Recognition of the NbdA GGDEF domain by a minibinder

A phenylalanine, sitting on a strand beside an arginine, was the most distinctive residue of this site on the GGDEF domain of NbdA, a cyclic di-GMP phosphodiesterase from Pseudomonas aeruginosa. From there the site ran across largely nonpolar strands to a helix and its neighboring loops.

The target sequence was: KGLAVMFLDLDHFKRINDSLGHDSGDQLLKIVSERIRSVLRDSDVVARFAGDEFCVLADLTQDHEAHILSQRLMQKMKEPIALDGRTLVMTASVGVSLYPNDGEQCEELLKNAGLALHQSKACGRNNAQFFSR

The starting binder, of 70 residues, was: HPRTPDEERKYRAVFYLGFLVGLLMAKLMPDDASPEERERIKREIYEARDEKARELGLEFEDYAFIKIRN

The two are predicted to dock like this:
């Protein structure tokens, strides 16, 4: 048994948001939030931490579940979004840390998921990275 | 559209509370718990959740969705 802490960022959100205006950007974030929740179980938690960053907490019963969930989240984000008479296609970058191997404290797990997210962006975005030392 | 500092504090507190529940599930819930044992442990975890929520200044409406997997 364990927990996965995931940070999810929308790739190029600032550029997209600037082209849409703030009201449409807020609608986009609401759509994204709904998509994330649609992939999660009732026991899983999603929270928007800042702007276009989402943090997910998921219970794990088997080791491979975190990888499967990260892939489902990424695939769900790729579905076209109809907004303001346009069709938008976006990708997401995901960073993952795992309790207890990557930390036993919430702050440590959040920090390490953030480091993994940074690596995801450095590797070209549109991928999921798991924290490694 | 910006979130206030209080809203941001709440979102982070709710996330922490979810982490606490998940942690307690991992530490306290045996894989082979009987239905009666499972319900007893769930009650204990929910009590800890509610106590911590009070310390964090959360109202029940803010965190009621944090549930233990059946």
């Amino acid at each position: 048994k364990g927990l996965a802490v995931m940070f999810l960022d929308l790739d190029h959100f600032k550029r997209i948001n600037d082209s849409l205006g703030h009201d449409s950007g807020d609608q986009l974030l609401k759509i994204v939030s709904e998509r994330i929740r649609s992939v999660l179980r009732d026991s899983d938690v999603v929270a928007r931490f800042a702007g276009d960053e989402f943090c997910v907490l998921a219970d794990l019963t088997q080791d491979h579940e975190a990888h499967i969930l990260s892939q489902r989240l990424m695939q769900k984000m790729k579905e076209p979004i109809a907004l303001d008479g346009r069709t938008l296609v976006m990708t997401a970058s995901v960073g993952v840390s795992l309790y207890p191997n990557d930390g036993e404290q919430c702050e440590e797990l959040l920090k390490n998921a953030g480091l993994a997210l940074h690596q995801s962006k450095a590797c070209g975005r549109n991928n999921a990275q798991f924290f490694s030392r | 559209h910006p979130r206030t500092p209080d809203e941001e504090r709440k979102y982070r507190a709710v996330f922490y509370l979810g982490f606490l529940v998940g942690l307690l599930m991992a530490k306290l819930m045996p894989d082979d718990a009987s239905p009666e044992e499972r319900e007893r442990i769930k009650r204990e975890i929910y009590e800890a959740r509610d106590e911590k929520a009070r310390e964090l200044g959360l109202e029940f409406e803010d965190y009621a969705f944090i549930k233990i997997r059946n």

Every verdict on binding, like every structure, came from prediction and not from measurement.

In the starting model, the binder's first helix lay across the site, with R12 against that phenylalanine, target F49, and with F15 and F19 making broad nonpolar contacts. Binder loops added polar links, including a salt bridge from D31 to target K1. Each step was made on the best design so far and compared with it.

Step 1. G22V placed a branched side chain in the binder's first helix, where glycine had only grazed target L3 and D59. Computed binding went down sharply, and the starting design was retained. The variant could not be placed reliably on the target. A glycine facing a partner allows a very close approach, and valine probably needed more room than was available.

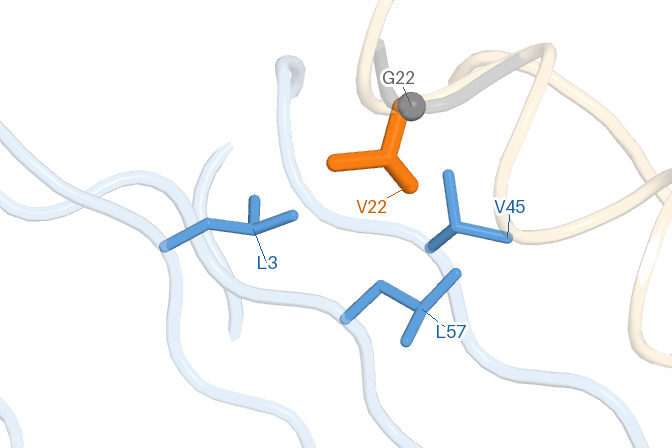
G22V is shown near target L3, V45 and L57, with the old binder laid onto the new pose, the old side chain gray, the new one orange and target residues blue. The close-ups each come from a single predicted structure, whose polar contacts are dashed; the description keeps to bonds found in a majority of the models.

Step 2. G18I changed the binder glycine one helical turn earlier, which had lightly touched target V45 and L57. The mutation was computed to be strongly unfavorable and was dropped. Again no trustworthy arrangement of the complex emerged. The two glycines likely formed a flat patch that let the helix lie close to the target's strands.

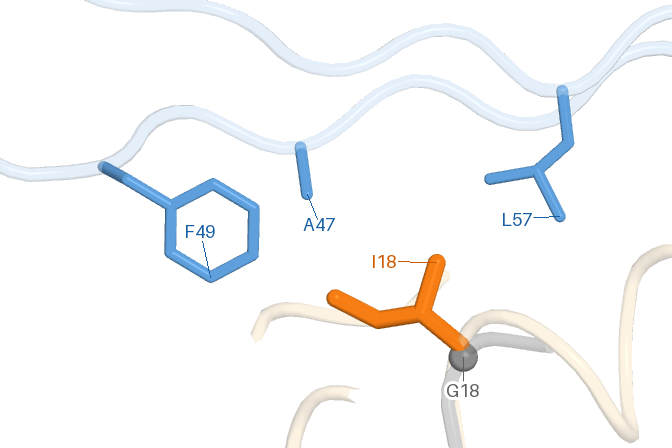
G18I is shown with target A47, F49 and L57, the old binder overlaid on the new pose.

Step 3. R3L altered the binder's N-terminal loop, where arginine had hydrogen-bonded to the backbone of target R48 and F49 while lying against the like-charged R48. Computed binding went up greatly, making this the best design so far. The leucine rested against target R48, F49 and A50, and binder H1 gained a backbone hydrogen bond to target R48. Relief of charge repulsion, together with added nonpolar contact, apparently outweighed the arginine's lost hydrogen bonds.

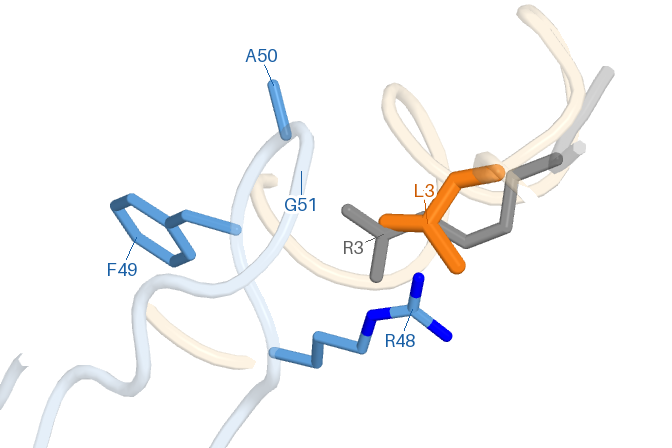
R3L is shown beside target R48, F49, A50 and G51.

Step 4. F19T/L20Y/L23I changed three positions in the binder's first helix. F19 had contacted target L3, L57, Q105, C106 and L109, binder L20 had lacked a lasting partner, and binder L23 had met target Y99. The combination was computed to be favorable and was carried forward. Binder T19 and Y20 both touched target C106, while I23 spanned target Y99, Q105, C106 and L109. Binder A26 also reached target G2 and Y99. Removing the bulky ring may have let this part of the helix settle closer, although no single mutation could be credited.

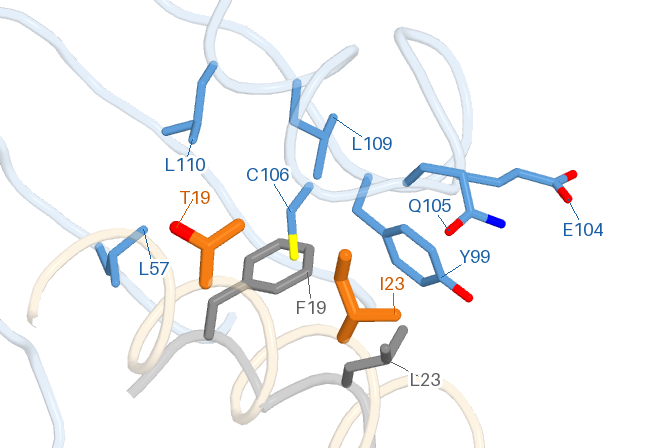
F19T and L23I are shown among target L57, Y99, Q105, C106 and L109.

Step 5. T19V/K67G replaced a binder threonine that touched target C106 and a loop lysine that brushed target S43. Computed binding stayed about level, so the step 4 design stood. V19 added contacts with target V5 and L57, G67 had no persistent partner, and binder M29 lost its backbone hydrogen bond to target K1. Valine and threonine have similar shapes, which suggested that the hydroxyl at position 19 was dispensable.

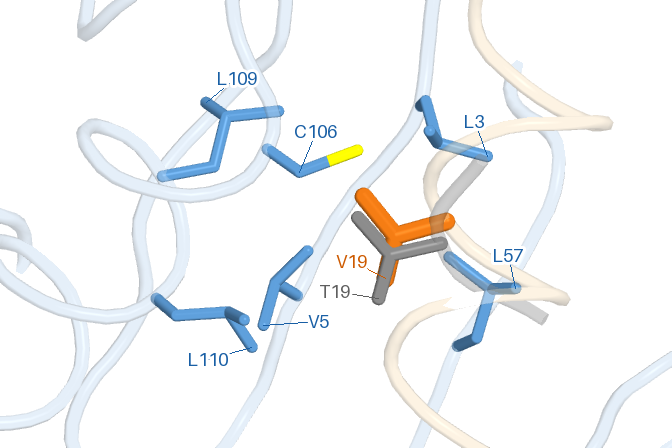
T19V is shown with target L3, V5, L57, C106, L109 and L110.

Step 6. E8I/F15M paired two mutations in the binder's first helix. E8 had made no regular contact, whereas F15 had lain among target V5, F7, F49, C55, V56, L57 and L110. The pair was computed to be roughly neutral and was not kept. I8 skimmed target F49, and M15 retained only target F49 and C55. The ring's many contacts may have been worth less than they appeared, unless the two mutations offset each other.

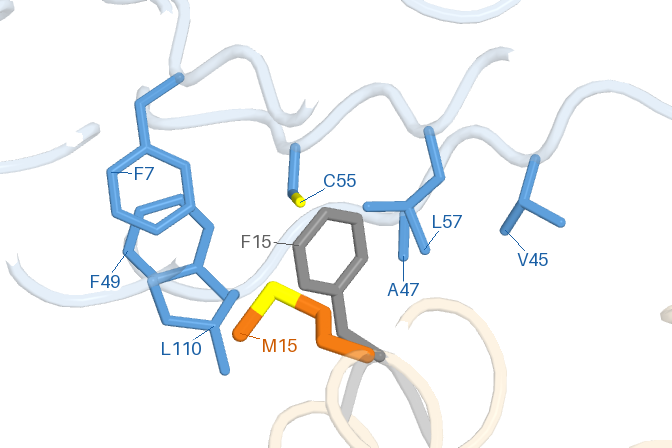
F15M is shown with target F7, V45, A47, F49, C55, L57 and L110.

Step 7. H1M/T19V/K67G combined the mutations of step 5 with a change at the binder's first residue, which had touched target D26 and hydrogen-bonded to it through the backbone. There was little change in computed binding, and the step 4 design remained the best so far. M1 preserved both interactions, and V19 again met target V5, L57 and C106. A backbone hydrogen bond needs no particular side chain, which probably explained the tolerance at position 1.

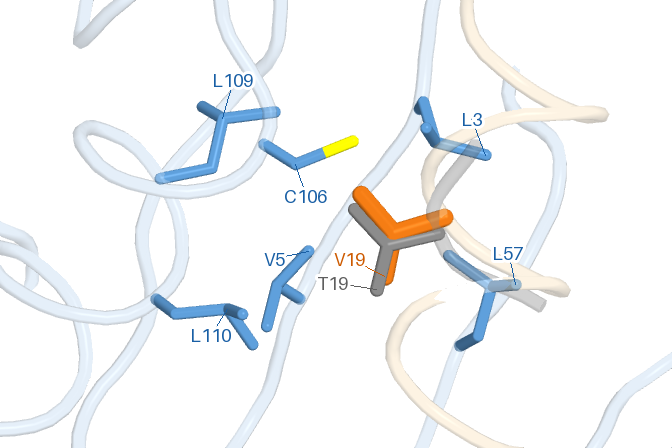
T19V is shown in the triple variant, near target V5, L57 and C106.

Step 8. E8N/K27M removed two charges from the binder's first helix, where E8 had no stable target partner and K27 only grazed target Y99. Computed binding went down steeply, and the variant was set aside. N8 and M27 engaged the target no more than their predecessors had. Elsewhere, binder L3 and R12 lost target F49, but that had also happened without penalty in step 6. The contacts did not explain so large a fall.

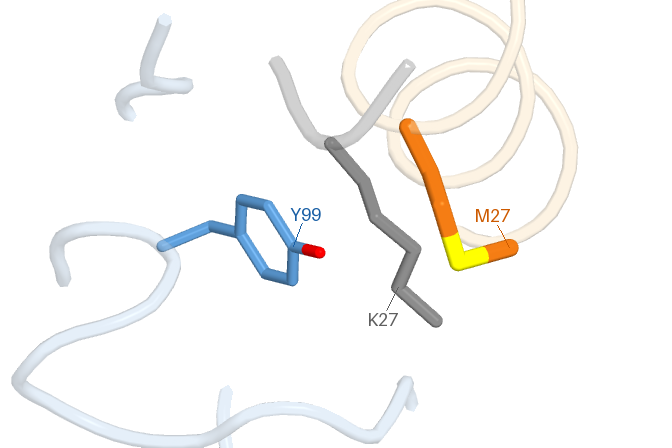
K27M is shown next to target Y99.

Step 9. E8Y changed the same binder glutamate, which had no consistent target contact, this time alone. It was computed to be unfavorable and was not adopted. The tyrosine found no partner either, while binder L3 and R12 lost target F49 and binder Y20 lost target C106. Any role of E8 was presumably indirect, perhaps in supporting the start of the helix, although isoleucine had been tolerated there alongside F15M.

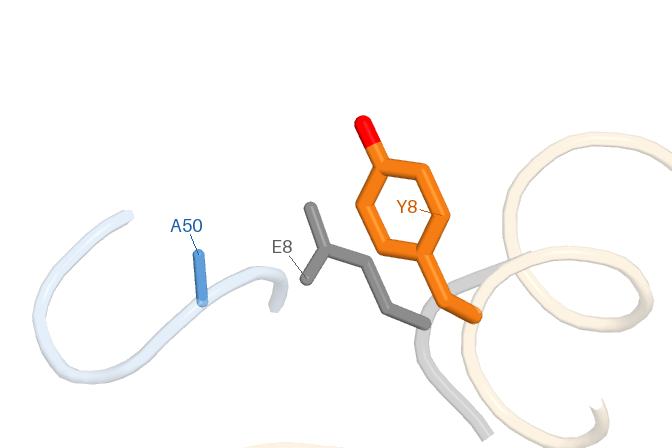
E8Y is shown near target A50.

Step 10. I23F/A26W put two aromatic rings into the binder's first helix. I23 had covered target Y99, Q105, C106 and L109, and A26 had met target G2 and Y99. The pair was computed to be highly unfavorable, leaving the step 4 design in place. F23 touched target L3, C106 and L109, and W26 spread over target K1, G2, L3, D59 and Y99, with a hydrogen bond to D59. The binder shifted, however, and its F15 lost target V5 and V56. The added bulk probably levered the helix out of its preferred seat.

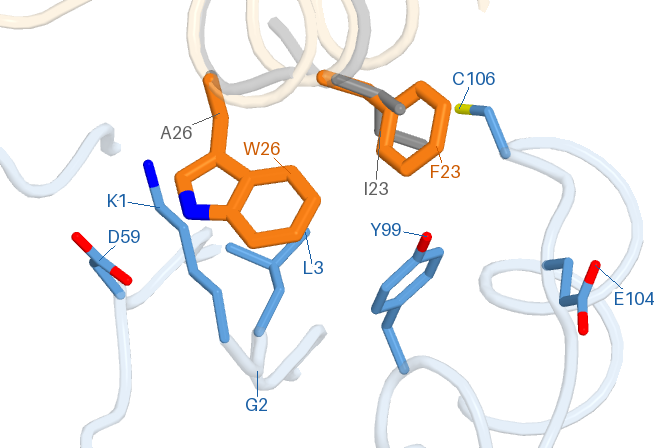
I23F/A26W is shown with target K1, G2, L3, D59, Y99 and C106, the old binder superimposed on the new pose.

Step 11. Y11G/F15A took two aromatic rings out of the same helix. Binder Y11 had leaned on target F49, and F15 had contacted target V5, F7, F49, C55, V56, L57 and L110. Computed binding went up, and this became the best design so far. G11 lightly touched target A47, R48 and F49, and A15 kept only target C55. New contacts formed along the helix, from binder V14 to target A47, binder Y16 to target L110 and binder T19 to target L109. Smaller side chains plausibly let their neighbors fit more snugly, though the two mutations were not tested separately.

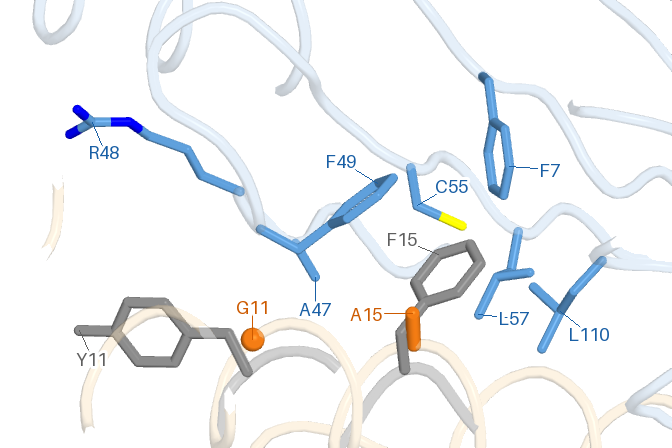
Y11G/F15A is shown with target F7, A47, R48, F49, C55, L57 and L110.

Step 12. T19F/I23V restored the binder's original phenylalanine, where threonine had touched target C106 and L109, and shortened the isoleucine that lay against target Y99, Q105, C106 and L109. Computed binding went far down, so the step 11 design was retained. F19 contacted target L3, V5, L57, Y99, Q105, C106 and L109, while V23 held only target Y99. This resembled the starting arrangement and suggested that positions 19 and 23 competed for the same surface. Either mutation, or both, could have caused the loss.

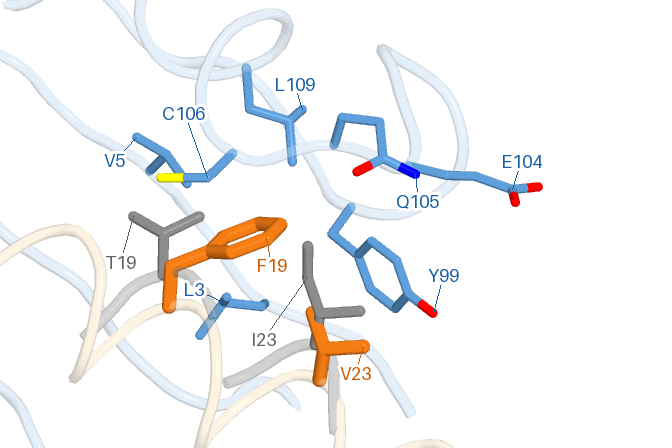
T19F/I23V is shown among target L3, V5, Y99, Q105, C106 and L109.

Step 13. R12V/K27M exchanged two basic residues of the binder's first helix for nonpolar ones. R12 had rested on target F49, and K27 by now lay against target Y99. The result was computed to be slightly unfavorable and was not carried forward. V12 still met target F49, but M27 only brushed target Y99, and binder L3 lost target F49. The long basic side chains may already have supplied enough nonpolar contact through their hydrocarbon stems.

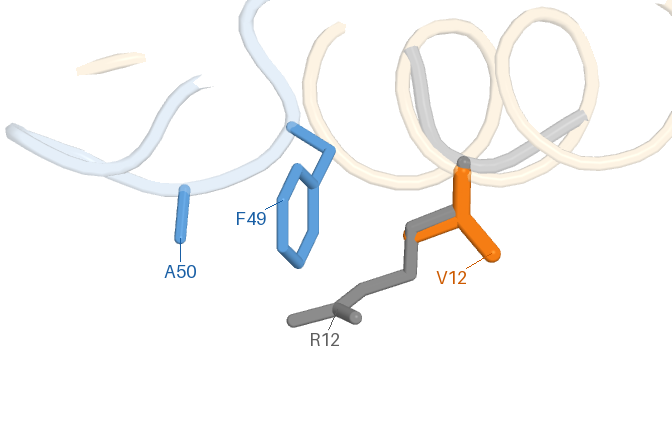
R12V is shown beside target F49 and A50.

Step 14. E8W/I23N altered the binder glutamate that now skimmed target F49 and A50, along with the isoleucine covering target Y99, Q105, C106 and L109. Computed binding went down heavily, and the step 11 design stood. No dependable model of the complex was obtained. Burying a polar amide in place of isoleucine was a plausible cost, but the tryptophan could also have contributed, given the result for E8Y.

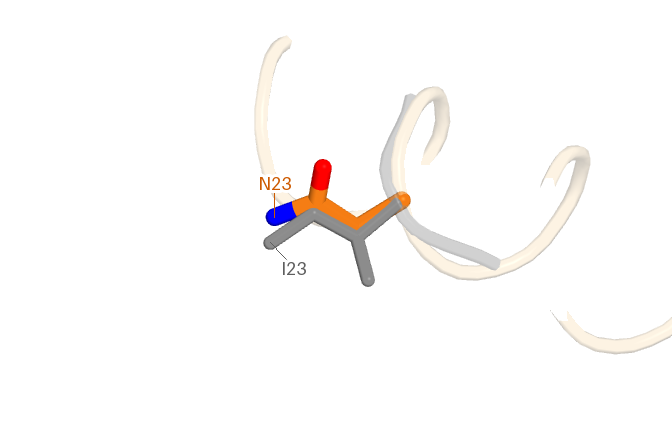
I23N is shown with the old binder laid onto the new pose and no target residue close enough to draw.

Step 15. R69E reversed a charge in the binder's C-terminal loop, where arginine had touched target S43 and sat near the positive target R41. Computed binding was essentially unchanged, and the mutation was not kept. E69 maintained the contact with target S43 and added a hydrogen bond to it, and the like-charge pairing disappeared. Such interactions may have counted for little near a chain end, where mobility and water can weaken them.

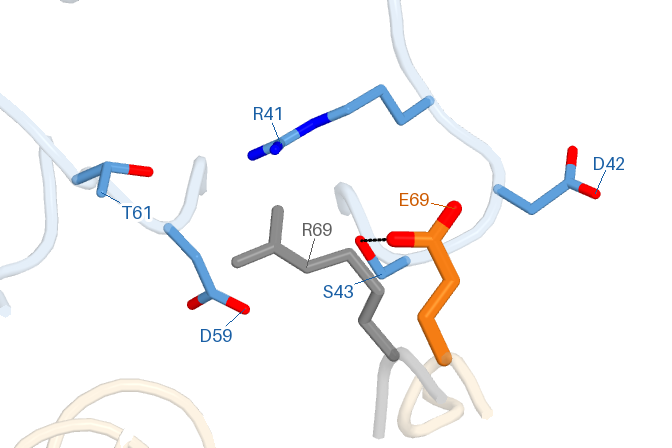
R69E is shown with target R41, D42, S43, D59 and T61.

Step 16. H1M/I23M introduced two methionines into the binder. H1 had touched target D26 and made backbone hydrogen bonds to target D26 and R48, while I23 had contacted target Y99, Q105, C106 and L109. The pair was computed to be about neutral and did not displace the best design so far. Both methionines preserved those interactions, and M23 also reached target E104. A flexible nonpolar chain seemed able to stand in for isoleucine.

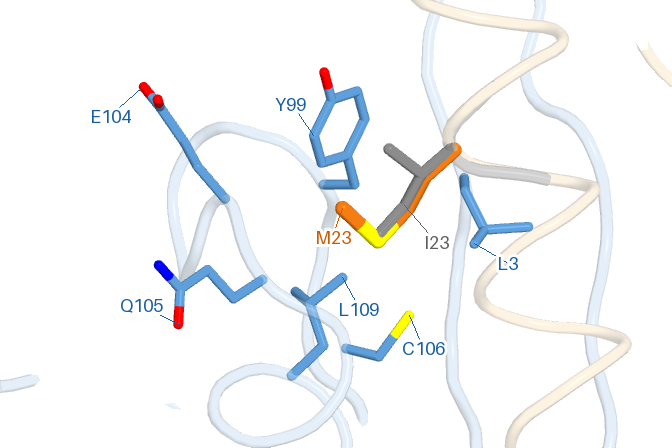
I23M is shown with target L3, Y99, E104, Q105, C106 and L109.

The best design overall was that of step 11, which carried R3L/Y11G/F15A/F19T/L20Y/L23I and ranked far above the start in computed binding. Its interface was predicted with confidence.

Its sequence was: HPLTPDEERKGRAVAYLGTYVGILMAKLMPDDASPEERERIKREIYEARDEKARELGLEFEDYAFIKIRN

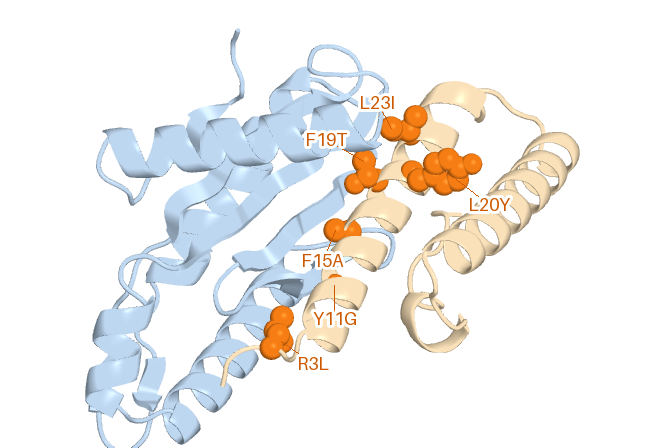
The final complex is shown with the target pale blue, the binder pale orange and the side chains that differ from the start as orange spheres.

For this target, the predictions favored a binder helix with a low profile toward the strands. That meant glycine at positions 18 and 22, glycine and alanine together at 11 and 15, and a compact threonine or valine at 19. Binder position 23 suited a medium-sized nonpolar side chain, isoleucine or methionine, spanning target Y99, Q105, C106 and L109. At binder position 3, leucine was much preferred to arginine beside target R48. The modelled interface also drew on binder Y16 against target C106, E107 and L110, binder Y20 against target C106, binder R12 and K27 against target F49 and Y99 respectively, and the salt bridge from binder D31 to target K1.

The predictions disfavored branched side chains at binder positions 18 and 22, tyrosine at 8, and the combinations that put an aromatic ring at 19, rings at 23 and 26, or asparagine at 8 or 23. Changes at the binder's extreme ends made little difference. Computed binding seemed to depend more on how well the whole helix fitted than on how much of the target any one side chain touched.